# A Minibinder for Subunit E of an Archaeal A-Type ATP Synthase

The starting design is a 74-residue minibinder that lays one of its β-strands alongside a strand of its target, subunit E of an archaeal A-type ATP synthase (possibly a single domain of it). All structures and binding outcomes here are computed, and none has experimental backing.

Target sequence: MGLEEVKEEILSKAKREGDLIIKKMEAEAQKIIAEAEKRVKEIESKNHMDAERAAETLERKEIAKANFETKKRILQKKEDLIGAVFEKAASQIQKLPAEKNKAYFETLQGKASKQIGISTLYINQRDKNLAKDYKWLGTDISGGFIAETEDKSMRIDYSYDTFLDNVKNRNLSGIVNLVFK

Starting binder: MDYLEIDFEIFIDKNGRARLYARSSDGPAVYFFLNVSPDSPRMRELMERAIRIFREDAGSDRPPRPRIRVILLQ

The predicted pose of the binder on its target:
Amino acid sequence: MGLEEVKEEILSKAKREGDLIIKKMEAEAQKIIAEAEKRVKEIESKNHMDAERAAETLERKEIAKANFETKKRILQKKEDLIGAVFEKAASQIQKLPAEKNKAYFETLQGKASKQIGISTLYINQRDKNLAKDYKWLGTDISGGFIAETEDKSMRIDYSYDTFLDNVKNRNLSGIVNLVFK
Amino acid sequence: MDYLEIDFEIFIDKNGRARLYARSSDGPAVYFFLNVSPDSPRMRELMERAIRIFREDAGSDRPPRPRIRVILLQ
Repeated sequence: MGLEEVKEEILSKAKREGDLIIKKMEAEAQKIIAEAEKRVKEIESKNHMDAERAAETLERKEIAKANFETKKRILQKKEDLIGAVFEKAASQIQKLPAEKNKAYFETLQGKASKQIGISTLYINQRDKNLAKDYKWLGTDISGGFIAETEDKSMRIDYSYDTFLDNVKNRNLSGIVNLVFK
Repeated sequence: MDYLEIDFEIFIDKNGRARLYARSSDGPAVYFFLNVSPDSPRMRELMERAIRIFREDAGSDRPPRPRIRVILLQ
């Protein structure tokens, strides 16, 4: 029984115990790395899905915005076109032959005189000769008149501007159909 | 059925006094600058007068179809 045999047995046992500790530590380290890698993959997958949802939301918002802007543009063009047709009609009324303008003015004056006691006529100054039997004042109308009572309690508006506005309001869809056939 | 469309606008000032604007689809506009209560018999009389004016102007017996708006002036 040698002292050398006991010494080698002690050293061999210590080496085996050390090797087991190292293996255990290496296994634990690999578990930590594997868990970290799994967590990185989960984060990357979540970020990709979040980006996809954000892109879809933005796309829906841009499509809705484009649709609203398109509808707004169409409505604006229709409004502009109706305005242009009406301005052309108003221009043609200003070019009405003097004989027809006189006949219309006199017809309306006859109607108004049955409806109110006319004291003052508000007219376009070009029509002053048609209103010479009444006190008259110049105003910004295309033709016809606005009649007012002496006590200023009542006015009746037989202006061409009111007539055109009535036509516009009644025939809005008809004007659109004529233009957009 | 063909109606005589009439738009009434009642303008009420801060003192509760009203004036009447009436407009027909086919005819003139009429303004009454009387300071009256909006609920008074006088207001109804002015509306009836406006309806008569519009029916006489149109030369027809079409039934009136009134629409009323109230506008508060501040």

Binder A29, Y31 and F33 form backbone hydrogen bonds with target D157, R155 and S153, respectively. Around this pairing, binder P28 rests on target I156 and Y158, while binder V30, F32 and R49 gather around target M154.

At one end of the pairing, binder R23 and D26 form salt bridges with target D165 and R170. From the binder's helix, I53 leans on target Q115, and D57 engages target K111 and Y158. Each candidate is compared with the current lead, initially this design.

## 1. R23L+P28Y

If R23L+P28Y is applied, predicted binding goes down sharply. In the lead, R23 on the binder's second strand bridges to target D165 and hydrogen-bonds to N166, and leucine can do neither. Tyrosine at 28, on the third strand, puts a large ring where compact proline meets target I156 and Y158. The candidate has no reliable bound arrangement, and either mutation could be responsible.

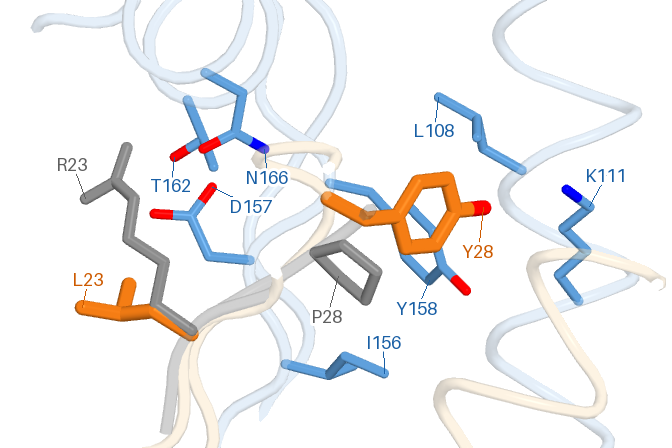
R23L+P28Y overlaid on the earlier pose near target I156, Y158 and N166, with old side chains gray, new ones orange and target residues blue. Each close-up shows one of several predicted models, with close polar atoms joined by dashes; some don't hold up in repeat predictions, and the text doesn't count them.

## 2. F32L

Summary for F32L: a predicted setback. Binder F32, on the third strand, lies against target M154, and aromatic rings are good partners for methionine. Leucine stays hydrophobic but offers less surface, which may explain why the complex can no longer be modelled with confidence.

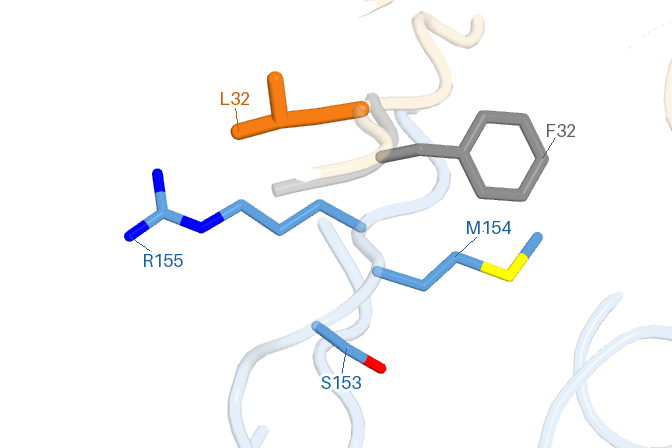
F32L superimposed on the earlier pose beside target S153, M154 and R155.

## 3. R23Y+I53P

The R23Y+I53P variant is predicted to be a far weaker binder than the current lead. Tyrosine lacks the charge that pairs binder R23 with target D165. Proline replaces the side chain resting on target Q115 and is also liable to kink the binder's helix. No dependable pose emerges, and the two effects cannot be separated.

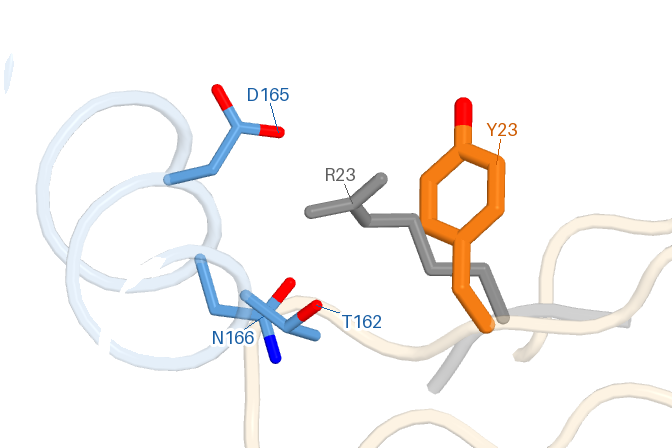
R23Y placed on the earlier pose near target T162, D165 and N166.

## 4. P28S+R49D

P28S+R49D, compared with the current lead, produces much looser predicted binding. Serine gives up the nonpolar ring that meets target I156 and Y158. In the binder's helix, aspartate reverses the charge at 49 and is much shorter than the arginine that reaches target M154. Either could account for the binder's uncertain placement.

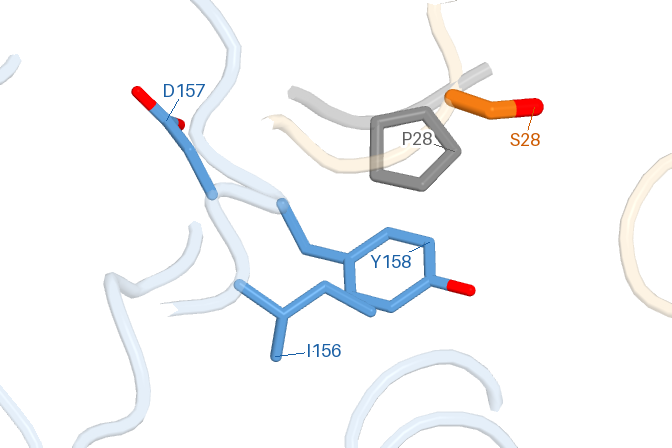
P28S overlaid on the earlier pose beside target I156, D157 and Y158.

## 5. P28Q

If P28Q is introduced, the predicted verdict is severe impairment. This single mutation shows that changing binder position 28 is enough to unsettle the modelled complex. Glutamine is polar and flexible, so it probably suits target I156 and Y158 poorly, and it also releases proline's restraint on the backbone.

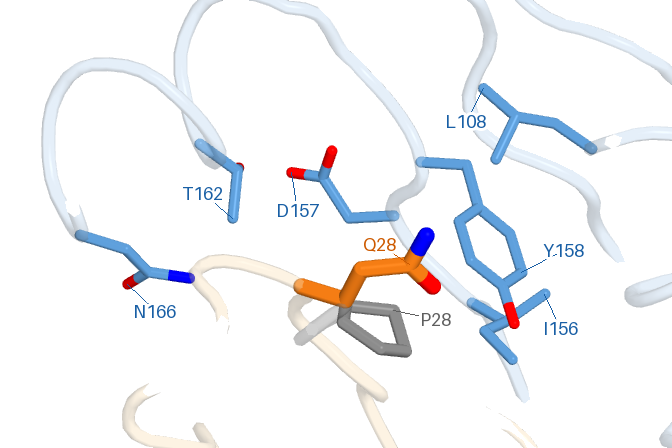
P28Q set on the earlier pose near target I156, Y158 and T162.

## 6. V30Q+F33T

With V30Q+F33T applied, expected binding falls steeply. Binder V30, in the pairing strand, sits on target M154 and I156, a nonpolar setting for glutamine's amide. F33, in the loop just beyond, covers target S153 and R155 with a ring that threonine cannot match. The candidate finds no convincing pose, and the loss cannot be assigned to one mutation.

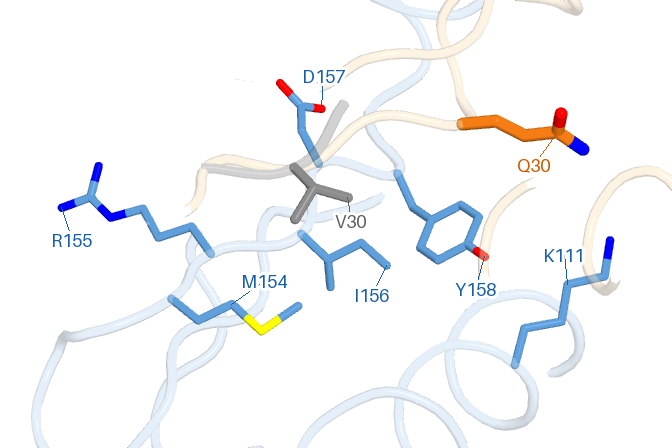
V30Q superimposed on the earlier pose near target M154, R155 and I156.

## 7. P28M

Summary for P28M: a setback in predicted binding. Methionine could in principle offer target I156 and Y158 a nonpolar surface, yet the binder's placement is again doubtful. Since glutamine fails here too, proline's compact shape or backbone rigidity probably matters beyond hydrophobicity alone.

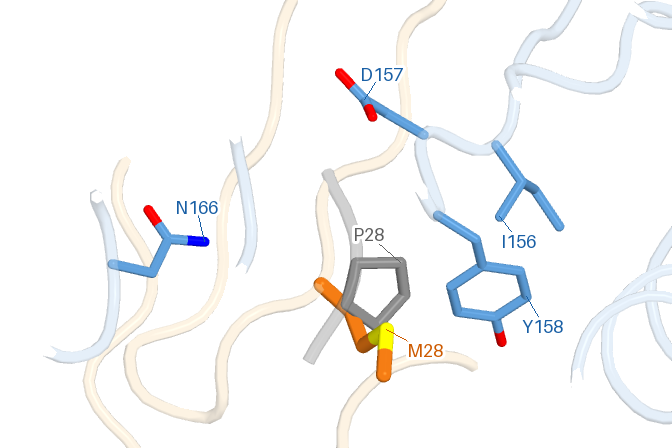
P28M beside target I156, D157 and Y158.

## 8. S24Q

The S24Q variant is expected to bind far more weakly than the current lead. Binder S24, on the second strand, makes a backbone hydrogen bond with target N166, and the candidate has no trustworthy pose. Glutamine could keep a backbone bond, so the contacts do not explain the loss. The larger side chain may disturb the binder's own fold.

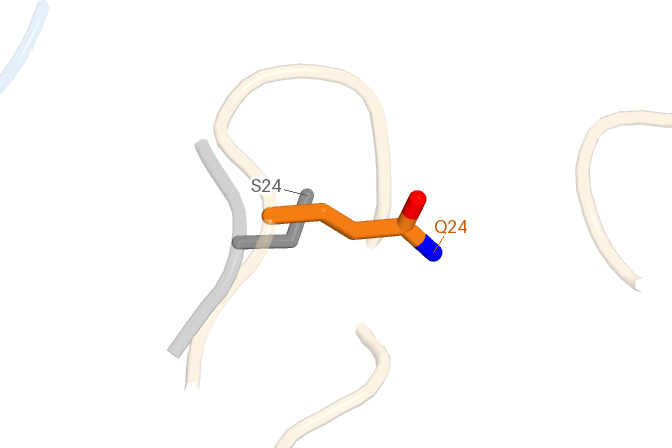
S24Q, with no target residue close enough to be drawn.

## 9. V30F

V30F produces much looser modelled binding than the current lead. Phenylalanine preserves the nonpolar character that binder V30 presents to target M154 and I156, but no well-defined complex results. Both replacements tried here are longer than valine and lack its strand-favoring β-branch, which suggests that size and shape matter.

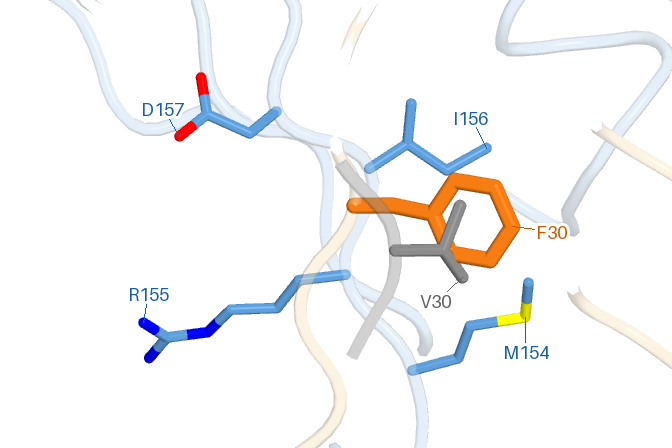
V30F next to target M154, R155 and I156.

## 10. E56Q

If E56Q is introduced, the predicted verdict is improvement. E56, in the binder's helix, only grazes target Q115, while the new glutamine brushes both K114 and Q115. The mutation removes a negative charge with little change in size, but such faint contacts do not explain the gain. This candidate becomes the current lead.

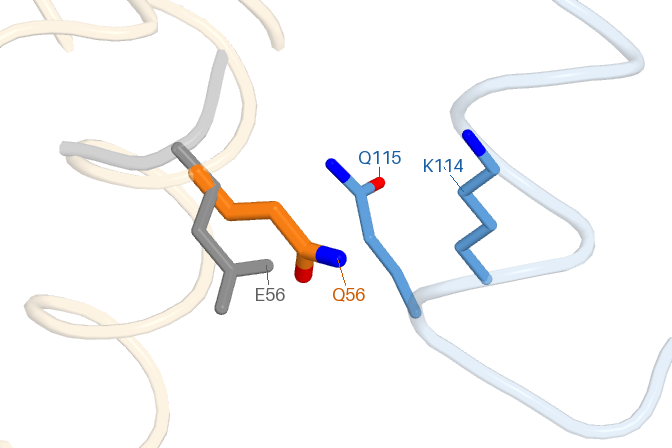
E56Q near target K114 and Q115.

## 11. S25A+A29K

If S25A+A29K is applied, predicted binding goes up. Binder K29 keeps alanine's backbone pairing with target D157, and its long side chain now lies across T162 and forms a salt bridge with D165. That acidic residue thus has a positive partner in both binder R23 and K29.

In the binder's loop, S25 had hydrogen-bonded to and rested on target R170, whereas A25 only skims N166 and R170. Binder S24 also loses its backbone bond to N166. Lysine is the likelier source of the gain, though this candidate alone cannot show it. Both mutations join Q56 in the current lead.

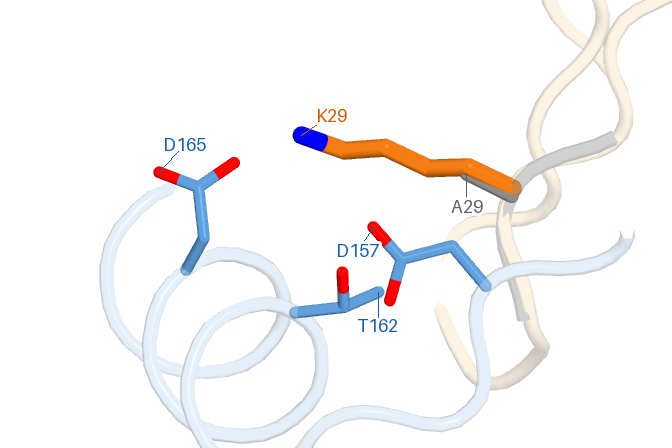
A29K with target D157, T162 and D165.

## 12. F33Y

Summary for F33Y: a computed setback for binding. Tyrosine keeps the backbone bond to target S153 and still lies against S153 and R155, but it loses the contact that binder F33 makes with M154 in the current lead. The added hydroxyl may shift the ring away from the methionine.

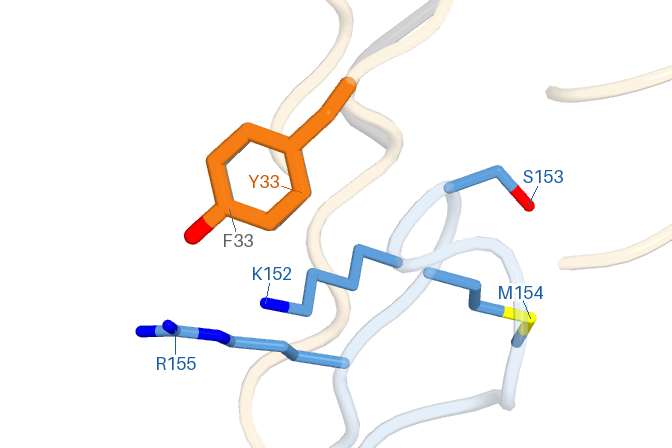
F33Y beside target K152, S153, M154 and R155.

## 13. A25S

The A25S variant is about the same as the current lead in predicted binding. Restoring serine to the binder's loop turns a glancing touch into fuller contact with target R170, without evident benefit. The reversal does point to A29K as the useful mutation in candidate 11. The lead keeps A25.

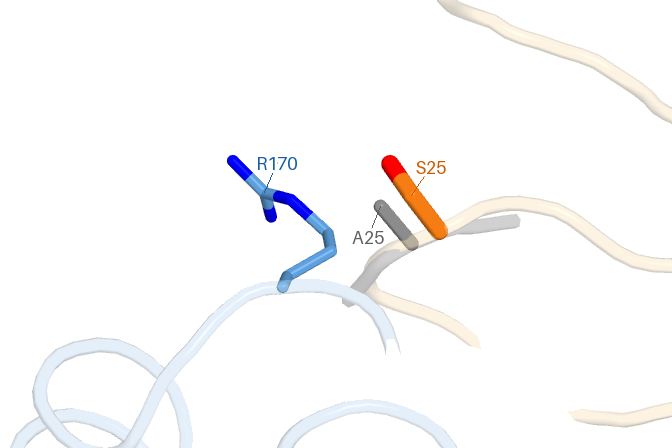
A25S next to target R170.

## 14. K29S+Q56A

K29S+Q56A, set against the current lead, produces looser predicted binding. Binder S29 retains the backbone pairing with target D157 and hydrogen-bonds to N166, but gives up lysine's contacts with T162 and D165. A56 brushes only target Q115.

Elsewhere, binder R23 loses its salt bridge to D165, P28 leaves I156, and Y31 no longer rests on R155. Binder S24 regains its bond to N166 and V30 its contact with M154, apparently without compensating. Leaving D165 without a charged partner is a plausible cause, although Q56A may contribute.

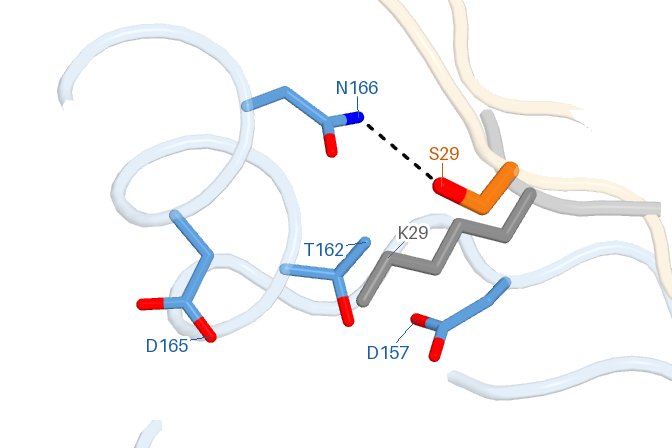
K29S among target D157, T162, D165 and N166.

## 15. F32L

If F32L is introduced into the current lead, the predicted verdict is severe impairment. As in candidate 2, replacing the binder's ring against target M154 leaves no credible pose. The mutations acquired since then do not make up for it, strengthening the inference that this site needs phenylalanine's broad face.

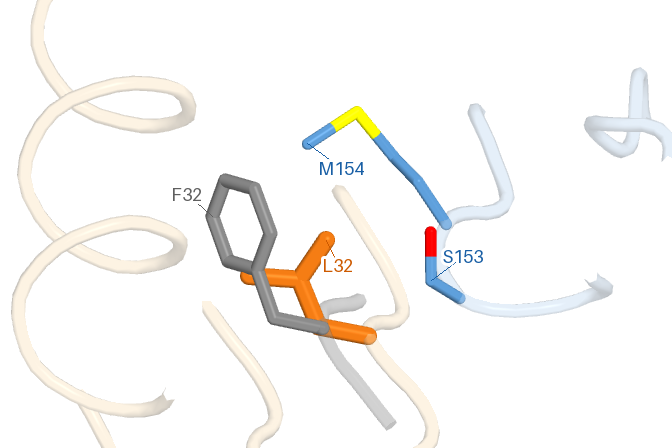
F32L beside target S153 and M154.

## 16. E5D

With E5D applied, expected binding goes down. Binder position 5, on the first strand, makes no steady target contact as either residue, so the contacts offer no explanation. Aspartate generally suits β-strands less well than glutamate, and the effect may act through the binder's fold.

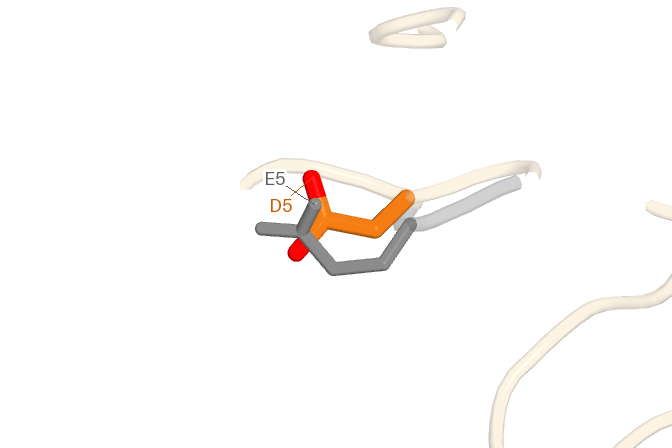
E5D, with no target residue near enough to appear.

## The final design

The best design is candidate 11, carrying S25A+A29K+E56Q. Its interface is modelled with confidence, and its predicted binding is far better than that of the starting design.

Final binder: MDYLEIDFEIFIDKNGRARLYARSADGPKVYFFLNVSPDSPRMRELMERAIRIFRQDAGSDRPPRPRIRVILLQ

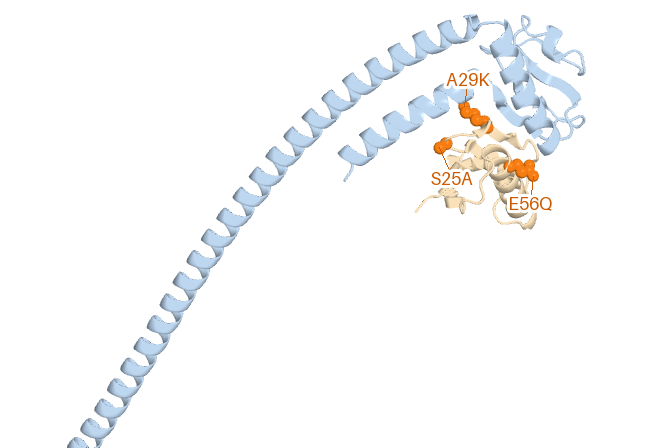
The final complex, with the target pale blue, the binder pale orange and side chains that differ from the start as orange spheres.

## What this target wants from a binder

The predictions favor a strand that pairs with the backbone of target S153, R155 and D157 through binder positions 33, 31 and 29. Its side chains should fit closely: proline at 28 against target I156 and Y158, compact valine at 30, and phenylalanine at 32 and 33 around target M154.

They also favor positive charge toward target D165, supplied by binder K29 and R23, although R23 is only ever replaced alongside another mutation. Binder D26 and D57 provide negative partners for target R170 and K111, but neither is varied. Glutamine is preferred to glutamate at binder position 56, and position 25 accepts either alanine or serine.

The changes to avoid, by these predictions, are replacing P28, enlarging V30, trading F32 for leucine and adding a hydroxyl to F33. Binder S24 and E5 are also best kept, even though their side chains have no clear role at the interface.